Scientist: This site on a DinB superfamily protein is crowded with glutamates and aspartates, interspersed with arginines and small nonpolar patches. How can a binder cover it when stripping water from charged groups is so costly? We start from an 84-residue minibinder.

Target: MTIERHEPATTAGERTMLEGWLEYHRQTLAWKCEGLTDAQLRTASVEPSELSLMGLVRHMAEVERGWFRKVLAAEDSDPIYYTEEDPDGEFHLSETDTWEEAYATWQAEIECARRNAARFGLDDISEGKHRRTGERFNLRWIYTHMIEEYARHNGHADLVRERVDGATGD

Starting binder: GSSSAEDDKKNAEIIREQVRRIAENEEMSDAEVLAMRFQAKRLAKKYKGGNPEAAAEALASLFSIKDEADKKPILPLVKEVLSN

This is the structural model for those sequences.
Amino acid sequence: MTIERHEPATTAGERTMLEGWLEYHRQTLAWKCEGLTDAQLRTASVEPSELSLMGLVRHMAEVERGWFRKVLAAEDSDPIYYTEEDPDGEFHLSETDTWEEAYATWQAEIECARRNAARFGLDDISEGKHRRTGERFNLRWIYTHMIEEYARHNGHADLVRERVDGATGD
Amino acid sequence: GSSSAEDDKKNAEIIREQVRRIAENEEMSDAEVLAMRFQAKRLAKKYKGGNPEAAAEALASLFSIKDEADKKPILPLVKEVLSN
Repeated sequence: MTIERHEPATTAGERTMLEGWLEYHRQTLAWKCEGLTDAQLRTASVEPSELSLMGLVRHMAEVERGWFRKVLAAEDSDPIYYTEEDPDGEFHLSETDTWEEAYATWQAEIECARRNAARFGLDDISEGKHRRTGERFNLRWIYTHMIEEYARHNGHADLVRERVDGATGD
Repeated sequence: GSSSAEDDKKNAEIIREQVRRIAENEEMSDAEVLAMRFQAKRLAKKYKGGNPEAAAEALASLFSIKDEADKKPILPLVKEVLSN
């Protein structure tokens, strides 16, 4: 039941350390969502912010998808939750949105991310381009950015979780 | 008419069968199969009373399903769920 987090190796090659930090943060977000009801997971507990734990998981699914499908692997993939009409749609939960769906979707995007990343070395340039800038990125850059995204949002998750049920820890 | 519970069970079984067929052709992992089953239910409910073609296209897009043979069963499935 408890998510097991694997701390990164302290002495390893660059790729192993980058992957270790990314996996640690993926596990940390999952760990922050453990033991809560659907109602708690949906709660934007730090007003005026719209951030909820379920919303953060939906957001990280989108971030995984954008970098590892569209940019890295040049897949023609649409966003899951947001649209032009609702650019923050991942945080605007409807009655049809469930935790089970959000978690399963996020895990599937992580598996796709691992599969796609396995085809690249750290210095290999992405097959696709960033939608807004047209830039391409090597895998090293994408891994580093993913760690930054997760670290920032896990900090958000810490505060959201604490306000929901008082649980702390990083 | 069938009961609401009987319709839900029938729809769940139809979704599982169609996802299984797609998973075999697209070589989807177990996690991807589970995610697709949940996303099919979510999109069907979201578009209930609305545009079934949009729901089916959204589901195909989510899983990068490009093969027309694999896309074919998605629309009828979505329409059946949306009509209930």

Colleague: It needs to offer those groups polar partners, or leave them hydrated, while fitting the patches between. None of these binders has been made or tested, so structures and outcomes alike are computed. Each mutant is built from, and compared with, the baseline, meaning the best design so far.

Scientist: Binder Glu32 forms a salt bridge with target Arg115, and binder Leu34 rests on target Ala104. How does glutamate 32 to valine, with leucine 34 to arginine, look for binding?

Colleague: Poor; predicted binding deteriorates sharply, and no reliable pose emerges. Losing the salt bridge and putting a charge against alanine could each hurt.

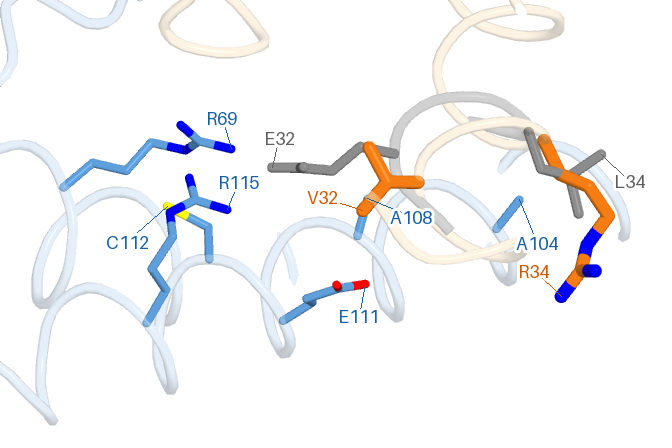
Glutamate 32 to valine and leucine 34 to arginine near target Ala104 and Arg115, with old side chains gray, new ones orange and target residues blue. The close-ups each come from a single predicted structure, whose polar contacts are dashed; the description keeps to bonds found in a majority of the models.

Scientist: Evaluate leucine 34 to tryptophan with glutamine 39 to serine. The leucine meets target Ala104, and the glutamine hydrogen-bonds to target Glu101 and Thr105.

Colleague: Predicted affinity decreases greatly, and the binder's placement becomes uncertain. Tryptophan may be too bulky, or serine too short to reach glutamine's partners.

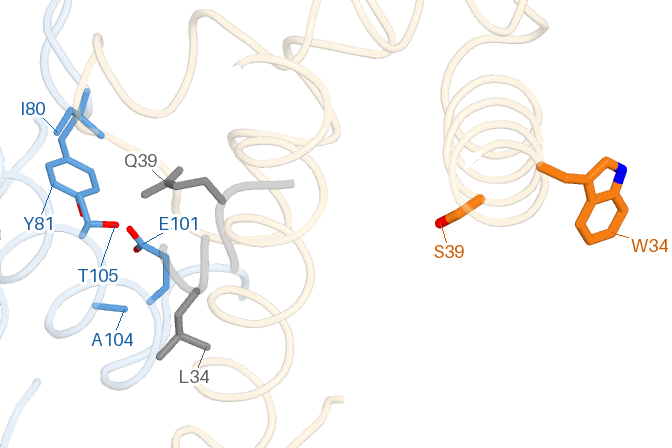
Leucine 34 to tryptophan and glutamine 39 to serine, overlaid on the earlier pose near target Glu101, Ala104 and Thr105.

Scientist: Binder Phe38 lies against target Glu100, Glu101 and Ala104. Does phenylalanine 38 to leucine give a stronger binder or a weaker one?

Colleague: A stronger one, as modelled, and it becomes the baseline. Leucine keeps both glutamate contacts and gives up the alanine. It may fit the glutamates' methylene groups more comfortably than a rigid ring does.

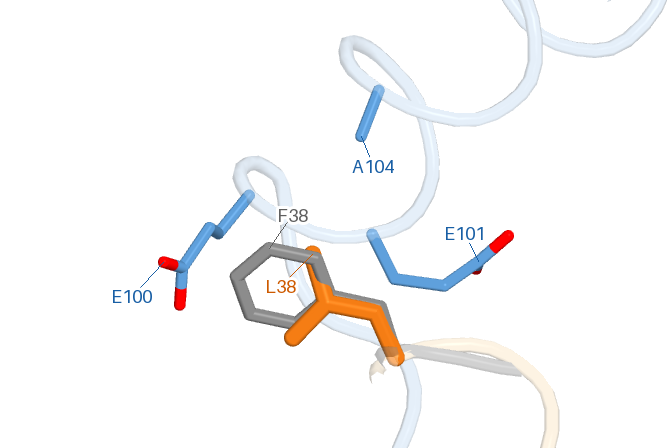
Phenylalanine 38 to leucine beside target Glu100, Glu101 and Ala104.

Scientist: Ser29, in a binder loop, hydrogen-bonds to target Glu111. Good or bad for binding: serine 29 to arginine?

Colleague: Bad, in the prediction, with no dependable pose. Arginine complements glutamate's charge, but may be too long for a spot where a short hydroxyl already reaches.

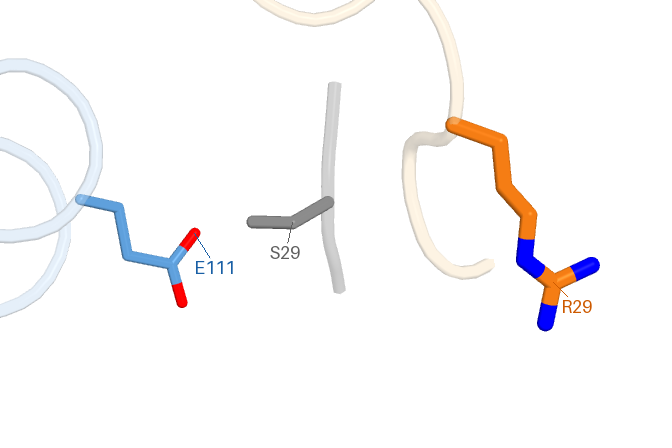
Serine 29 to arginine, overlaid on the earlier pose beside target Glu111.

Scientist: Binder Leu38 touches target Glu100 and Glu101. Leu62, in the binder's third helix, touches target Ile80 and makes a backbone hydrogen bond to target Arg65. Is the binder improved by leucine 38 to phenylalanine with leucine 62 to phenylalanine?

Colleague: It appears not; predicted binding worsens greatly, and the pose is unresolved. This mutant differs from the starting binder only at position 62, which suggests that a ring fits poorly there.

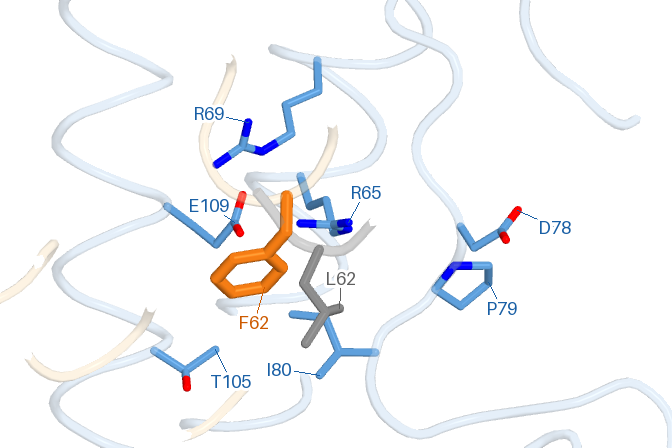
Leucine 62 to phenylalanine near target Arg65 and Ile80.

Scientist: Consider glutamine 39 to phenylalanine, arginine 42 to leucine, serine 64 to valine and lysine 66 to asparagine. On the target, the glutamine hydrogen-bonds to Glu101 and Thr105, the arginine to Ile80's backbone and the serine to Glu75, while the lysine grazes Asp76. Does this mutant outperform the baseline?

Colleague: No, it is predicted to underperform badly, without a trustworthy pose. Three hydrogen-bonding side chains become nonpolar, which probably leaves target groups unpartnered, though no single replacement can be blamed.

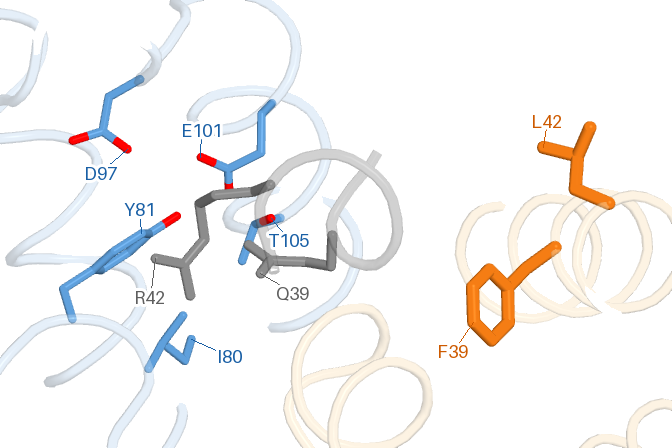
Arginine 42 to leucine and glutamine 39 to phenylalanine, overlaid on the earlier pose near target Ile80, Tyr81, Glu101 and Thr105.

Scientist: Binder Ala31 only brushes target Ala104, Ala108 and Glu111, while binder Ser64 hydrogen-bonds to target Glu75. How does alanine 31 to valine with serine 64 to asparagine look?

Colleague: Promising: predicted binding improves, and both replacements enter the baseline. Val31 settles against target Gln107 and Glu111. Asn64 just skims target Arg69, Glu75 and Ser77, and binder Ser61 loses its hydrogen bond to target Asp78. Valine may fill spare room, but its effect isn't isolated.

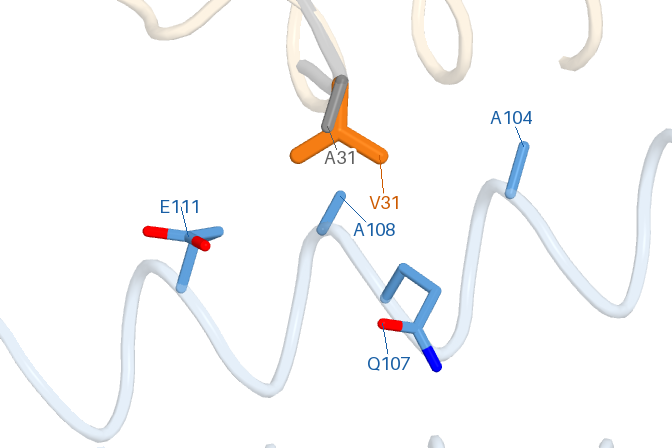
Alanine 31 to valine among target Ala104, Gln107, Ala108 and Glu111.

Scientist: Evaluate glutamate 32 to glutamine with leucine 38 to glutamine. On the target, the glutamate touches Ala108 and Glu111 and pairs with Arg115; the leucine covers Glu100 and Glu101.

Colleague: Computed affinity decreases. Gln32 hydrogen-bonds to target Glu111 and Ala108's backbone, and Gln38 to target Glu100. However, the salt bridge disappears, as does binder Val31's packing against target Glu111. The new bonds may simply replace bonds to water, gaining too little to offset those losses.

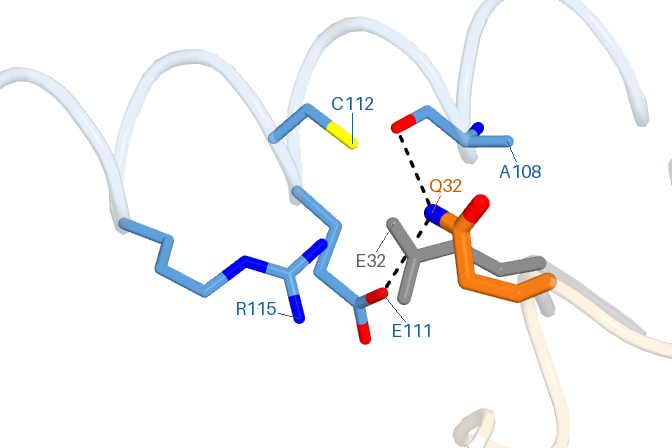
Glutamate 32 to glutamine near target Ala108, Glu111 and Arg115.

Scientist: Neither Glu27, in a binder loop, nor Glu80, in its fourth helix, touches the target steadily. Stronger or weaker with glutamate 27 to glycine and glutamate 80 to glutamine?

Colleague: Stronger, by prediction, and both are carried forward. Neither new residue makes steady contact, so contacts don't explain it. Shedding two negative charges might reduce repulsion from this acidic site.

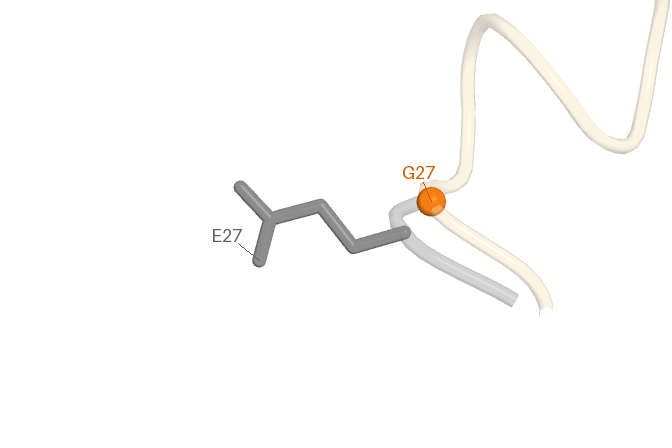
Glutamate 27 to glycine, with no target residue close enough to draw.

Scientist: Good or bad: leucine 38 to glutamine alone, where leucine lies against target Glu100 and Glu101?

Colleague: Very bad for predicted binding. Glutamine keeps both contacts and hydrogen-bonds to Glu100, while packing against target Ala108 passes from binder Glu32 to Val31. Despite its charged neighbours, this position seems to prefer hydrocarbon, perhaps because an amide is costly to dehydrate.

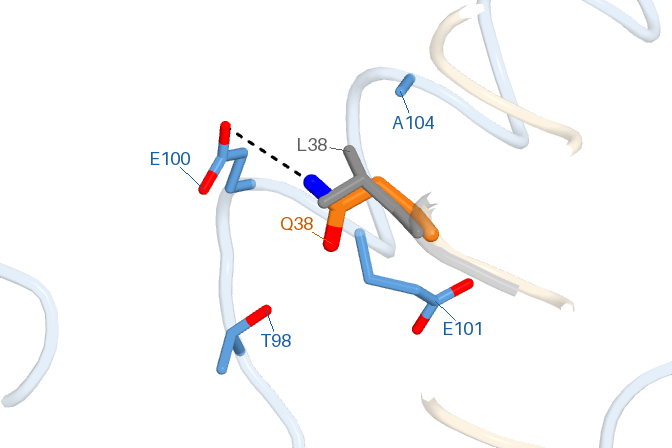
Leucine 38 to glutamine near target Glu100 and Glu101.

Scientist: Is the binder improved by valine 31 to alanine, leucine 38 to phenylalanine, leucine 62 to tyrosine and asparagine 64 to glycine? Their present target partners are, respectively, Gln107 and Glu111; Glu100 and Glu101; Arg65 and Ile80; and Glu75.

Colleague: It appears not; modelled binding is far worse, with no settled pose. Trimming two side chains and enlarging two others could create both gaps and crowding.

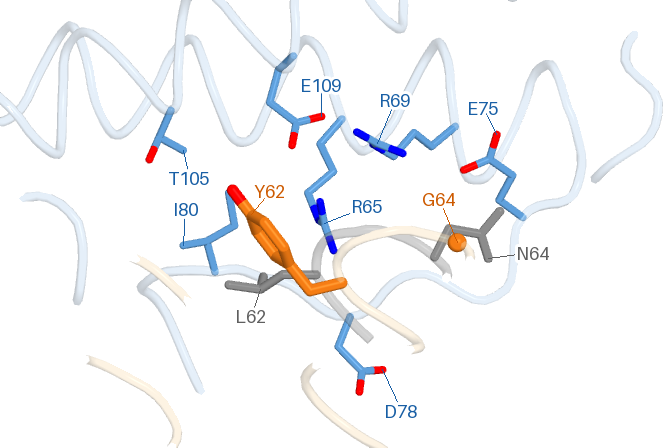
Leucine 62 to tyrosine and asparagine 64 to glycine near target Arg65, Glu75 and Ile80.

Scientist: Take serine 29 to asparagine, glutamate 32 to leucine, alanine 35 to isoleucine and leucine 38 to isoleucine. The old residues meet, in order, target Glu111; Ala108 and Arg115; Ala104; and Glu100 and Glu101. Does this mutant outperform the baseline?

Colleague: No, its expected binding falls far short, and it cannot be placed reliably. The missing salt bridge or extra bulk against target Ala104 could be responsible, among other causes.

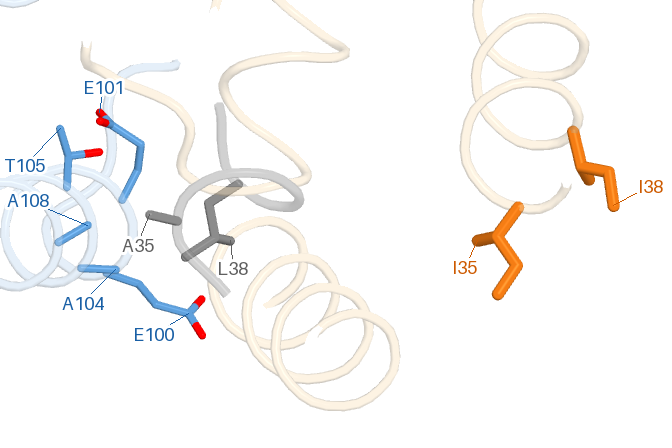
Alanine 35 to isoleucine and leucine 38 to isoleucine, overlaid on the earlier pose near target Glu100, Glu101 and Ala104.

Scientist: How does leucine 38 to phenylalanine look by itself, at that contact with target Glu100 and Glu101?

Colleague: Poor; predicted binding deteriorates. The ring also reaches target Ala104, binder Arg42 gains a salt bridge to target Asp97, and binder Lys45 hydrogen-bonds to target Thr96. Yet binder Ala35 and Gln39 lose their packing against target Ala104 and Glu101, respectively. The ring may unseat its neighbours.

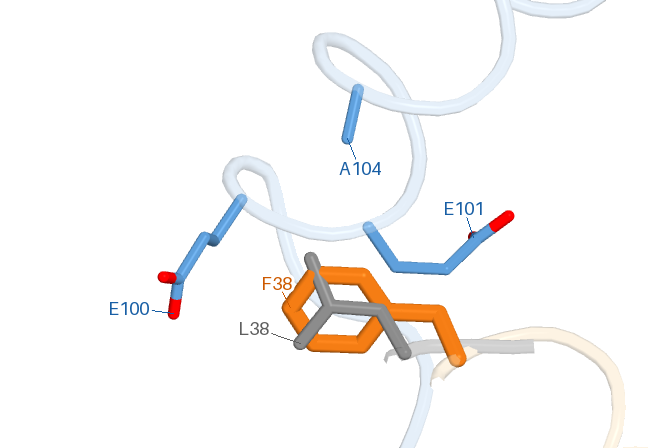
Leucine 38 to phenylalanine beside target Glu100, Glu101 and Ala104.

Scientist: Evaluate leucine 38 to methionine with asparagine 64 to histidine. The leucine sits on those same glutamates, and the asparagine on target Glu75.

Colleague: Predicted affinity drops steeply. Both new residues keep the same partners, so the contacts offer no explanation, and either replacement could be responsible.

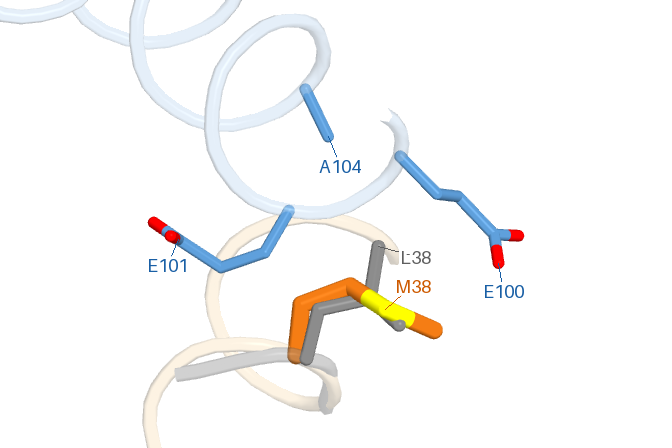
Leucine 38 to methionine beside target Glu100, Glu101 and Ala104.

Scientist: Consider serine 3 to leucine, glutamine 18 to arginine and arginine 21 to serine in the binder's first helix, plus proline 73 to lysine in its fourth. None of the old residues contacts the target consistently. Stronger or weaker?

Colleague: Stronger, as computed, making this the baseline. The new residues also lack steady contacts. Added positive charge or a change in helix stability might contribute, but the cause is unclear.

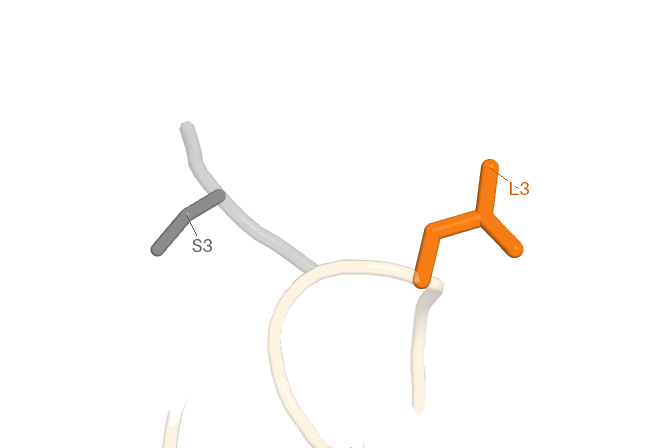
Serine 3 to leucine, with the old binder overlaid on the new pose and no target residue close enough to draw.

Scientist: Which design is best overall?

Colleague: That one. It is predicted to bind far better than the start, with a confidently modelled interface.

Its sequence: GSLSAEDDKKNAEIIRERVRSIAENEGMSDVEVLAMRLQAKRLAKKYKGGNPEAAAEALASLFNIKDEADKKKILPLVKQVLSN

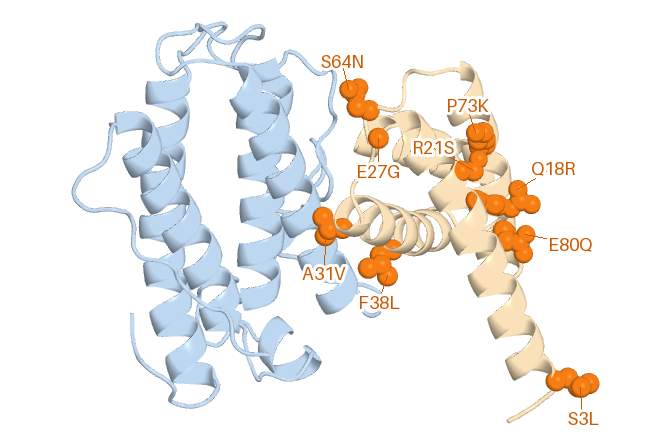
The final complex, with the target pale blue, the binder pale orange and side chains that differ from the start as orange spheres.

Scientist: So what does this target want from a binder?

Colleague: The predictions favor a second helix with modest nonpolar side chains: Val31 against target Gln107 and Glu111, Leu34 and Ala35 against target Ala104, and Leu38 against target Glu100 and Glu101. Leu38 has the most direct support, beating both phenylalanine and glutamine in single replacements.

Around these, they favor polar partners: binder Ser29 for target Glu111, Glu32 for target Arg115, Gln39 for target Glu101 and Thr105, and Arg42 for the target's Ile80 backbone. Further along, binder Ser61 and Leu62 engage target Arg65, Asp78 and Ile80, and binder Asn64 hydrogen-bonds to target Glu75. Less negative charge away from the interface may also help.

They disfavor arginine at binder position 29 and rings at 38 or 62. Crowding target Ala104 and removing polar partners also look unfavorable, though that evidence comes from combined replacements.